Substitutions in an antibody Fv against a Chloroflexota response regulator

Target sequence: MKMIRVLIADDHALVRESVRAILANEGDIEIVATAGNGQEAIDLTASHHPDVVVMDISMPKMDGIHATEIIHSKQESTGIVILSMHVNAALIQQALRMGARGYVLKRQVTDELPKAIRAAYLGDVFLSSAIPASYLPR

Starting Fv sequence: VH: EVQLVQSGAEVKKPGSSVKVSCKASGGDFRKSSISWVRQAPGQGLEWMGAILPINGTTNYAQKFQGRVTITADESTSTAYMELSSLRSEDTAVYYCARANRGFASLKYWGQGTLVTVSS VL: NFMLTQPHSVSESPGKTVTISCTRSSGERLYSKIQWYQQRPGSAPTTVIYESSKRLSGVPDRFSGSIDSSSNSASLTISGLKTEDEADYYCQSADEDRLELIFGGGTKLTVL

Structure prediction before any mutation:
Amino acid sequence: MKMIRVLIADDHALVRESVRAILANEGDIEIVATAGNGQEAIDLTASHHPDVVVMDISMPKMDGIHATEIIHSKQESTGIVILSMHVNAALIQQALRMGARGYVLKRQVTDELPKAIRAAYLGDVFLSSAIPASYLPR
Amino acid sequence: EVQLVQSGAEVKKPGSSVKVSCKASGGDFRKSSISWVRQAPGQGLEWMGAILPINGTTNYAQKFQGRVTITADESTSTAYMELSSLRSEDTAVYYCARANRGFASLKYWGQGTLVTVSS
Amino acid sequence: NFMLTQPHSVSESPGKTVTISCTRSSGERLYSKIQWYQQRPGSAPTTVIYESSKRLSGVPDRFSGSIDSSSNSASLTISGLKTEDEADYYCQSADEDRLELIFGGGTKLTVL
């Protein structure tokens, strides 16, 4: 069976454990590392070579967006899924421009995160259902 | 410049296996997925599977699960596809193709390798 | 898996414009990106369009791709047709549930 290798990056242990629990129900997804901040995410991506990074940016957003840009520039094959509390067109567009292939709202994480991980793994783009398609950059 | 050069044509008997190679040059071999796609005579394209060499992650089409094995050798920048338990309907041209992100988008293609399965 | 349906053949005169359709048969709306490949007789495929509308480097700008989510379809449009455009054209999408790539059946373009 195919296992998508995932790194989870979030500064809150409870969020990391909640994501771990959600993904534990998926037979094709394996968590290979967890990071507590953007720099750890960059470092662990370089050493573990995950297929997908789930990047929470509910902290100061520049750290998570900056980490996304660095990971994308160094390992373009790695899919990046943003996990956020906010529907913000400028933030979503910036995340996608920096290389993210997914933007999942935390309130929809249970239903949407596995789908977003699979889409990012394929190289497609996933936005939470609450985000208008018009927010995609041209 | 990205190039994919495949091994030469093969003639095989039913029940045997074939292993086709795909040597990549240009770009970073480790960071791009290599897919295998076949085309039976007069037919369309059929995806078989892919590998991402940097971490060894593989995906196989369900139709080929259990018969296909895709591997990569980083030291030679070469991907391999092995198809076992060959039948006459496995006669096809086998292509490797290199993706840029994930494996959903194939950007560069090898020249193809004809595999003929006959008794 | 879903199917991608293409017309079996299309033809048009040099200098004119042709559009090749690619329709997803069932399932969720077409959110997945669509790729288009060109295959001249006796040759390997080459990539023309990736991610629905992006041209691969070196592909002439007379090739364009688009998606119509309301009809669950994608289109490859070739303007200013040249005799060298005569080829088979395949669309391709991904089945996200199965993690597989799905090709359309192909369209033979004849330039008369």
């Amino acid at each position: 069976m195919k296992m998508i290798r995932v790194l989870i990056a979030d500064d809150h242990a409870l969020v990391r454990e909640s994501v771990r629990a959600i993904l534990a129900n998926e037979g094709d997804i394996e968590i290979v590392a967890t990071a507590g901040n953007g720099q750890e995410a960059i470092d662990l991506t370089a050493s573990h070579h995950p297929d997908v990074v789930v990047m929470d940016i509910s902290m100061p957003k520049m750290d998570g967006i900056h980490a996304t840009e660095i990971i994308h520039s160094k390992q373009e094959s790695t899919g990046i899924v943003i996990l956020s509390m906010h529907v913000n067109a400028a933030l979503i567009q910036q995340a996608l421009r920096m290389g993210a292939r997914g933007y999942v709202l935390k309130r929809q994480v249970t239903d949407e995160l596995p789908k977003a991980i699979r889409a990012a793994y394929l190289g497609d783009v996933f936005l939470s259902s609450a985000i208008p398609a018009s927010y995609l950059p041209r | 410049e990205v190039q994919l050069v495949q091994s030469g044509a093969e003639v095989k008997k039913p029940g045997s296996s074939v292993k086709v190679s795909c040597k990549a040059s240009g770009g970073d071999f480790r960071k791009s997925s290599i897919s295998w796609v076949r085309q039976a005579p007069g037919q369309g394209l059929e995806w078989m599977g892919a590998i991402l060499p940097i971490n060894g992650t593989t995906n196989y089409a369900q139709k080929f699960q259990g018969r296909v094995t895709i591997t990569a050798d980083e030291s030679t920048s070469t991907a391999y596809m092995e198809l076992s338990s060959l039948r006459s309907e496995d006669t096809a041209v086998y292509y490797c193709a290199r993706a840029n992100r994930g494996f959903a988008s194939l950007k560069y293609w090898g020249q193809g390798t004809l595999v003929t399965v006959s008794s | 898996n879903f199917m991608l349906t293409q017309p079996h053949s299309v033809s048009e005169s040099p200098g004119k414009t042709v559009t090749i359709s690619c329709t997803r048969s069932s399932g969720e709306r077409l959110y997945s990106k669509i790729q288009w490949y060109q295959q001249r007789p006796g040759s390997a495929p080459t990539t023309v369009i990736y991610e629905s509308s992006k041209r691969l480097s070196g592909v002439p700008d007379r090739f364009s791709g688009s998606i119509d989510s309301s009809s669950n379809s994608a289109s490859l449009t070739i303007s200013g047709l040249k005799t060298e455009d005569e080829a088979d054209y395949y669309c391709q999408s991904a089945d996200e549930d199965r993690l597989e790539l799905i090709f359309g059946g192909g369209t033979k373009l004849t330039v008369l």

The target comes from a Chloroflexota response regulator with a CheY-like receiver domain and an HTH DNA-binding domain, and may represent just one domain. All structures and binding outcomes here are computed, not measured in a laboratory. Residues are numbered sequentially along each chain.

At the starting site, target Tyr121 and Leu122, both in a helix, meet heavy-chain Phe103 and light-chain Leu99. Heavy-chain CDR-H2 reaches target loop residues His49 and Asp51, while CDR-H1 touches target Lys74 and Ser77. Target Arg101 forms a salt bridge with light-chain Glu51, and target Asp124 meets CDR-L1. Each mutant is compared with its parent, the best design so far.

Does tyrosine in place of light-chain Lys33 reduce predicted binding? No, it greatly increases it. This CDR-L1 lysine offers only a backbone hydrogen bond to target Asp124. Tyrosine keeps that bond and packs against target Arg101, Asp124 and Val125. Some CDR-H2 contacts with target His49 and Asp51 drop away, but the added packing, and perhaps the removal of a positive charge near target Arg101, seems to outweigh them. This mutant becomes the parent.

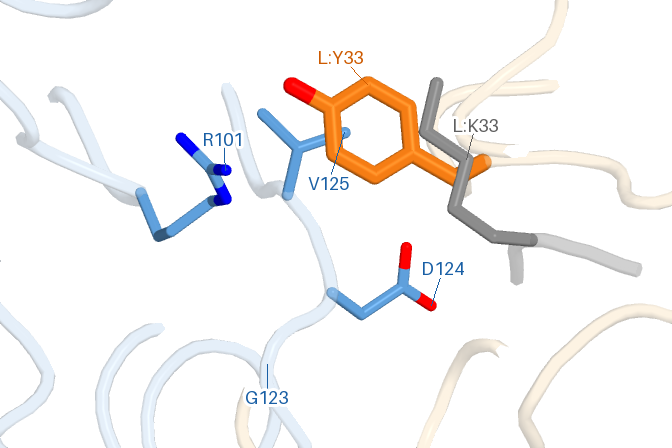
Tyrosine (orange) in place of light-chain Lys33 (gray), with target Arg101, Gly123, Asp124 and Val125 (blue). In every panel, a dashed line is a polar contact in that particular model; a bond that most other predictions lack is treated as absent in the text.

Does arginine in place of light-chain Tyr33 make the modelled association less stable? Yes, much less stable. Arginine retains the backbone bond and packing with target Asp124 but gives up target Arg101 and Val125, and heavy-chain Ala104 loses contact with target Gly123. Like lysine, it is flexible and positive, probably a poorer match for this patch than a neutral ring. Tyrosine stays.

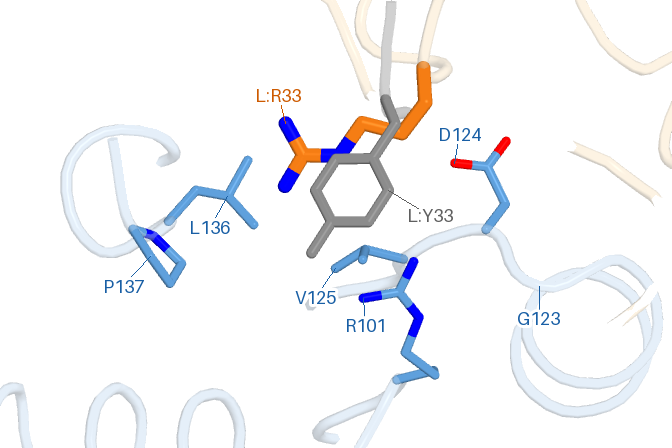
Arginine in place of light-chain Tyr33, with target residues including Arg101, Asp124 and Val125.

Is glutamate in place of heavy-chain Gly102 predicted to strengthen or weaken binding? It is predicted to weaken it severely. This CDR-H3 glycine just grazes target Tyr121, Leu122 and Gly123. The mutant cannot be placed reliably on the target, so its contacts are unknown. There may be no room for a charged side chain, or the loop may need glycine's backbone freedom. Glycine is retained.

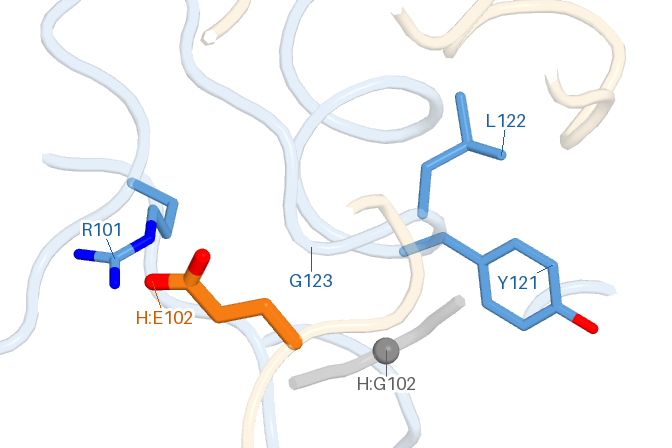
Glutamate in place of heavy-chain Gly102, overlaid on the parent's pose, with target Arg101, Tyr121, Leu122 and Gly123.

Is phenylalanine in place of light-chain Leu30 a favourable change for predicted binding? It is neutral, neither favourable nor harmful. Neither residue makes lasting contact with the target from this CDR-L1 position. Neighbouring light-chain Tyr31 gains a hydrogen bond to the backbone of target Ile131 and packing on target Ala133, without evident benefit. The parent is unchanged.

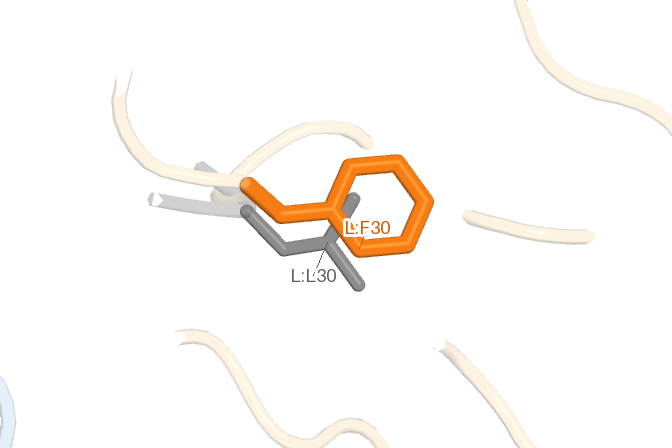
Phenylalanine in place of light-chain Leu30, with no target residue near enough to draw.

Relative to the parent, does leucine in place of heavy-chain Phe103 give a tighter or a looser binder? A tighter one, by prediction. In CDR-H3, phenylalanine lies against target Tyr121 and Leu122 and shares a backbone hydrogen bond with the latter. Leucine keeps the bond and the Tyr121 contact. Heavy-chain Ala104 and light-chain Tyr33 shed some packing, while heavy-chain Ile54 and Asn55 regain contact with target His49, and heavy-chain Lys31 with target Ser77. The smaller side chain may let the other heavy-chain loops settle better. Leucine is carried forward.

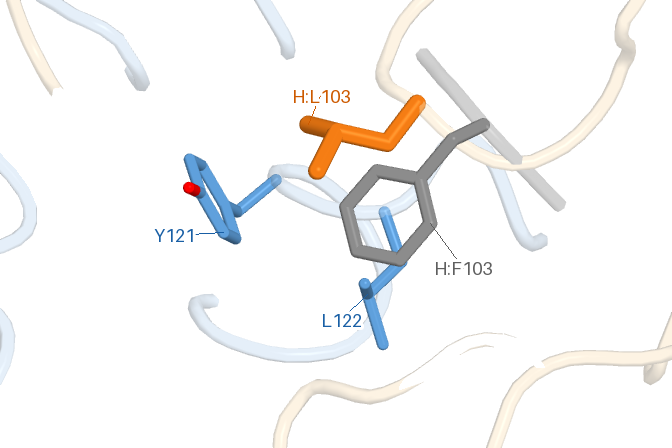
Leucine in place of heavy-chain Phe103, with target Tyr121 and Leu122.

Does proline in place of heavy-chain Ala104 do anything to predicted binding? Yes, it weakens it. The CDR-H3 alanine makes a backbone-to-backbone hydrogen bond with target Leu122, whereas proline, which has no amide hydrogen, only rests against that residue. Heavy-chain Asn100 and Arg101 also lose hydrogen bonds to target Ser77 and Gly99, respectively. New salt bridges, from light-chain Glu28 to target Lys115 and light-chain Arg29 to target Asp124, apparently cannot compensate. Alanine stays.

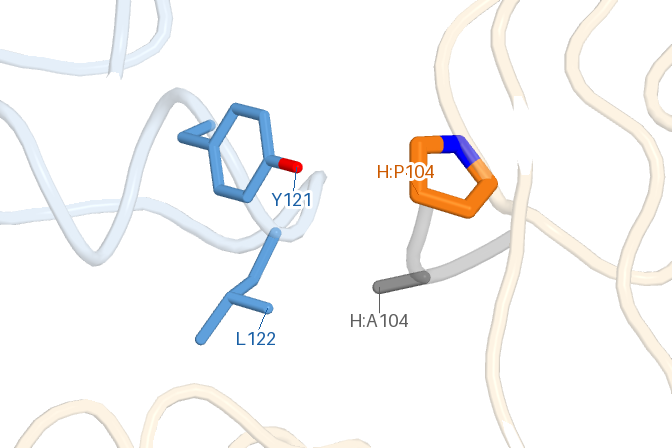
Proline in place of heavy-chain Ala104, with the parent overlaid on the mutant's pose beside target Tyr121 and Leu122.

Does tyrosine in place of heavy-chain Ser32 reduce computed binding? No, it increases it. This CDR-H1 serine has no consistent target contact, and tyrosine only brushes target Glu76. Elsewhere, light-chain Tyr33 recovers its packing on target Asp124, while heavy-chain Asn100 loses its backbone bond with target Ser77. These contacts do not clearly explain the gain. The mutant becomes the parent.

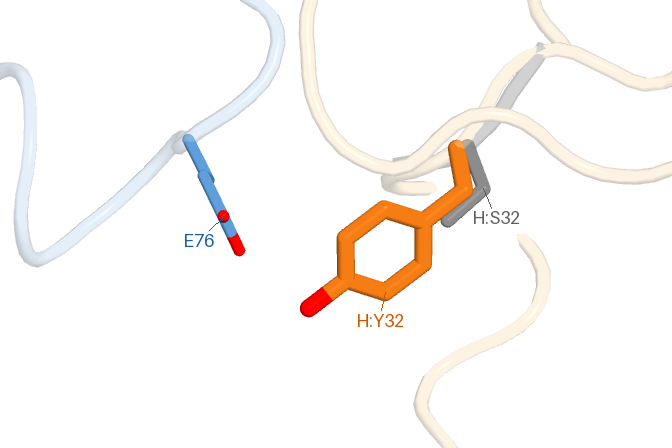
Tyrosine in place of heavy-chain Ser32, with target Glu76.

Does tyrosine in place of light-chain Arg29 make the association less stable? No, predicted stability is about the same. Neither side chain steadily engages the target from this part of CDR-L1, which probably explains why trading a charge for a ring matters so little. The parent keeps arginine.

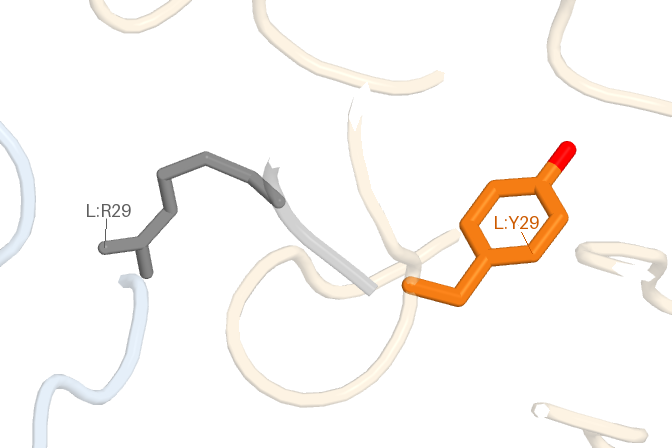
Tyrosine in place of light-chain Arg29, with the parent overlaid on the mutant's pose and no target residue near enough to draw.

Is threonine in place of heavy-chain Ile54 expected to strengthen or weaken binding? It is expected to weaken it greatly. This CDR-H2 isoleucine packs against target His49, while threonine instead hydrogen-bonds to target Gln75. Heavy-chain Lys31 loses its bond to the backbone of target Lys74, although light-chain Tyr33 gains packing on target Arg101. An exposed polar contact seems a poor exchange for isoleucine's nonpolar bulk. The substitution is dropped.

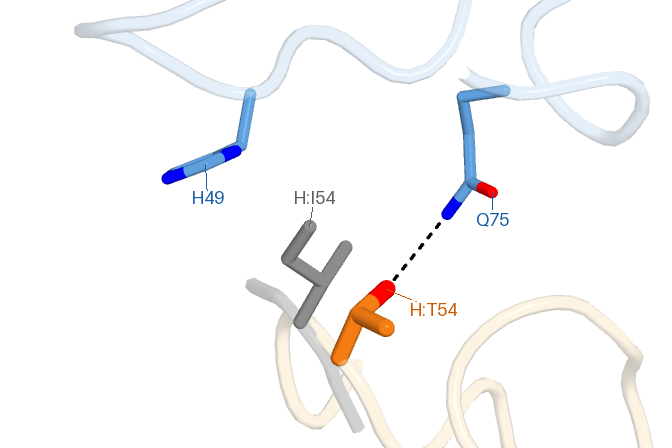
Threonine in place of heavy-chain Ile54, with target His49 and Gln75.

Is asparagine in place of light-chain Ser53 favourable for binding? It is predicted to be neutral. Both small polar residues make only glancing contact with target Arg138 from CDR-L2, suggesting a peripheral position. Serine remains.

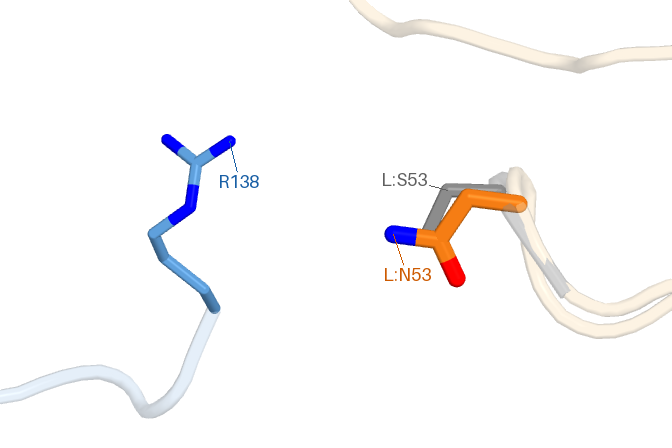
Asparagine in place of light-chain Ser53, with target Arg138.

Compared with the parent, is the mutant with proline in place of heavy-chain Ile54 a tighter or a looser binder? Far looser, as modelled. Proline still packs on target His49, so that contact alone is not enough. Heavy-chain Lys31 loses hydrogen bonds to target Lys74 and Gln75, and heavy-chain Leu103 leaves target Tyr121, despite new packing elsewhere. Since threonine also disturbs heavy-chain Lys31, isoleucine's shape may help seat the neighbouring loop. Isoleucine stays.

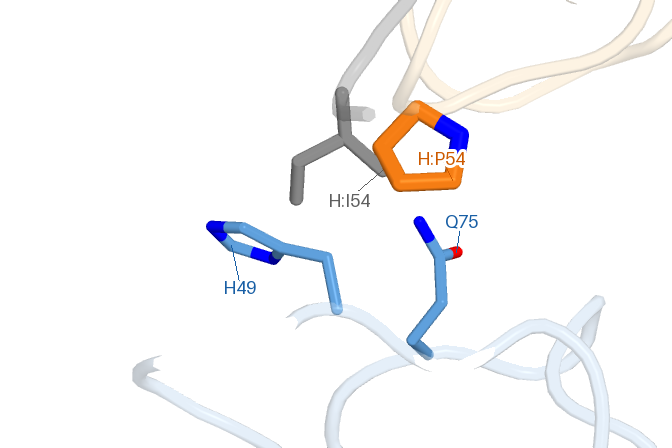
Proline in place of heavy-chain Ile54, with target His49 and Gln75.

Does aspartate in place of light-chain Lys54 affect predicted binding at all? Not really, it is neutral. This CDR-L2 position has no persistent target contact before or after, so the charge reversal is presumably felt mostly by solvent. It is not carried forward.

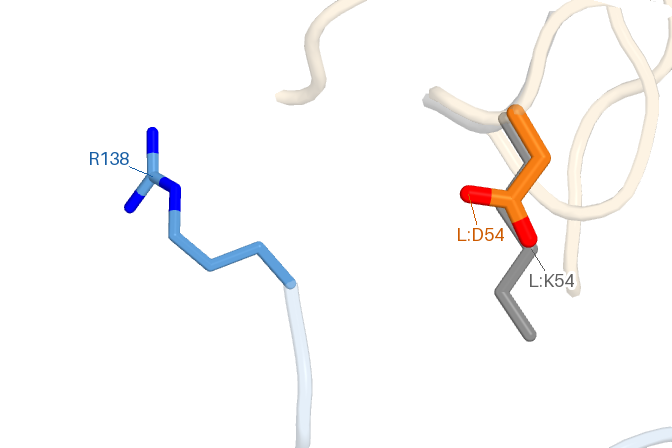
Aspartate in place of light-chain Lys54, with target Arg138.

Does arginine in place of light-chain Tyr33 reduce predicted binding now that the parent carries heavy-chain Tyr32 and Leu103? Yes, it reduces it sharply. The backbone bond to target Asp124 survives, but packing on target Asp124 and Val125 disappears, and the new positive charge sits near target Arg101. Lost packing and repulsion both plausibly contribute. Tyrosine is retained.

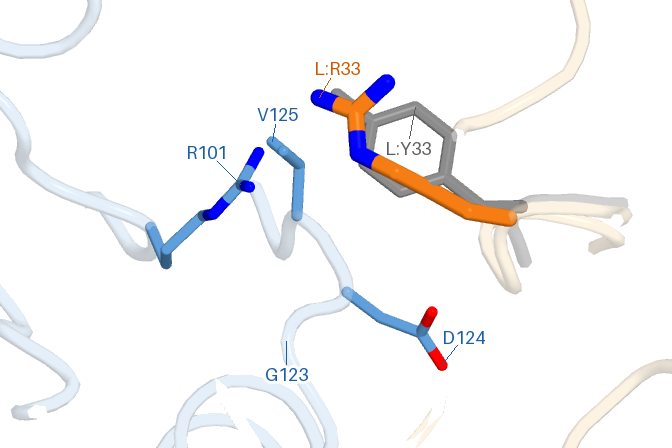
Arginine in place of light-chain Tyr33, with target Arg101, Gly123, Asp124 and Val125.

Does arginine in place of heavy-chain Asn55 make the computed association less stable? Yes, far less stable. The CDR-H2 asparagine packs on target His49 and hydrogen-bonds to both its backbone and target Asp51. Arginine keeps only the His49 bond and approaches the positive target Arg5. Heavy-chain Lys31 also loses its hold on target Lys74 and Gln75. Despite the nearby aspartate, this spot appears to suit a short, neutral polar group. Asparagine stays.

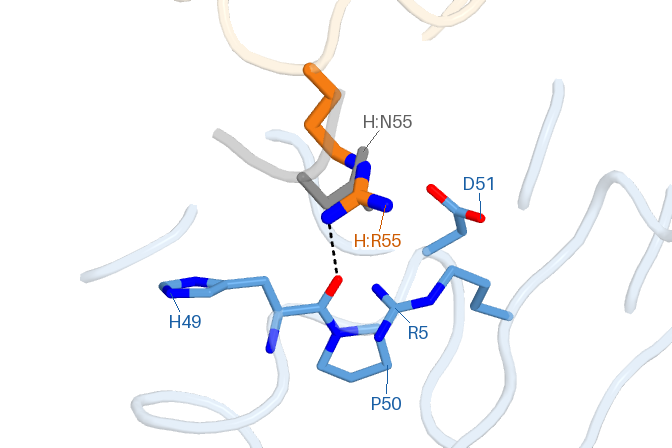
Arginine in place of heavy-chain Asn55, with target Arg5, His49, Pro50 and Asp51.

Is isoleucine in place of heavy-chain Thr57 predicted to strengthen or weaken binding? It is predicted to weaken it greatly. In the parent, this CDR-H2 threonine lightly touches target Arg5 and Asp51, whereas isoleucine packs against target Lys2. Losing a hydroxyl among charged residues may be costly, but the contacts do not explain so large an effect. Threonine is kept.

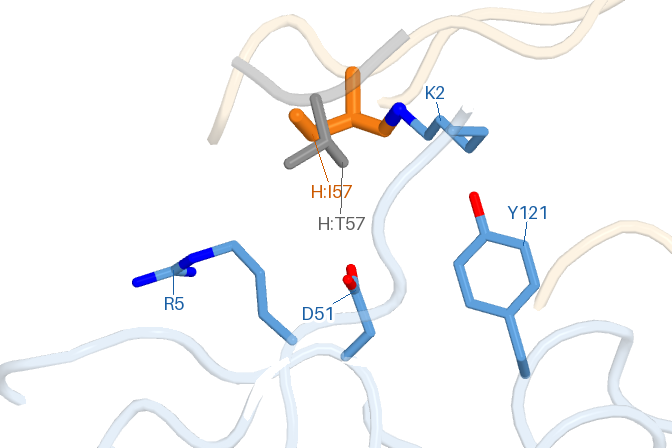
Isoleucine in place of heavy-chain Thr57, with target Lys2, Arg5, Asp51 and Tyr121.

The best design overall has tyrosine in place of light-chain Lys33, leucine in place of heavy-chain Phe103 and tyrosine in place of heavy-chain Ser32. It is predicted to bind far better than the starting Fv, and its interface is modelled with confidence.

Final Fv sequence: VH: EVQLVQSGAEVKKPGSSVKVSCKASGGDFRKYSISWVRQAPGQGLEWMGAILPINGTTNYAQKFQGRVTITADESTSTAYMELSSLRSEDTAVYYCARANRGLASLKYWGQGTLVTVSS VL: NFMLTQPHSVSESPGKTVTISCTRSSGERLYSYIQWYQQRPGSAPTTVIYESSKRLSGVPDRFSGSIDSSSNSASLTISGLKTEDEADYYCQSADEDRLELIFGGGTKLTVL

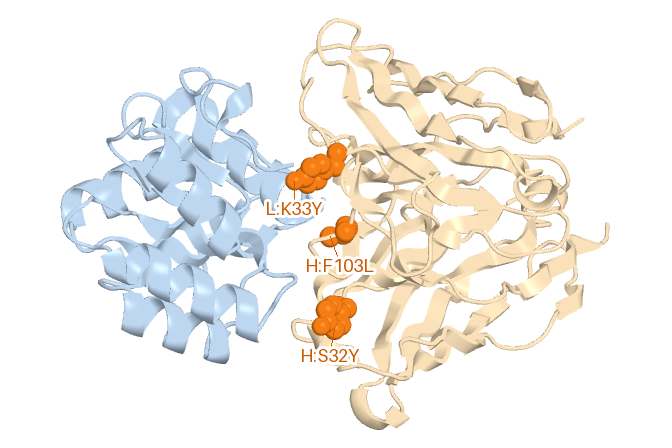
The whole final complex, with the target pale blue, the binder pale orange and the side chains that differ from the start as orange spheres.

The predictions favour a binder that surrounds target Tyr121 and Leu122, with backbone hydrogen bonds from heavy-chain Leu103 and Ala104 and packing from light-chain Ala94, Glu96 and Leu99. In the heavy chain, they prefer glycine to glutamate at 102, leucine to phenylalanine at 103, alanine to proline at 104 and, for unclear reasons, tyrosine to serine at 32. Beside target Arg101, Asp124 and Val125, they favour a neutral aromatic residue, tyrosine, at light-chain 33.

Around target His49 and Asp51, the predictions favour nonpolar heavy-chain Ile54 alongside compact, polar Asn55 and Thr57. They disfavour threonine or proline at heavy-chain 54, isoleucine at heavy-chain 57, and long positive side chains at heavy-chain 55 or light-chain 33, both near target arginines. The substitutions tried at light-chain 29, 30, 53 and 54, at or beyond the rim of the interface, leave predicted binding about the same.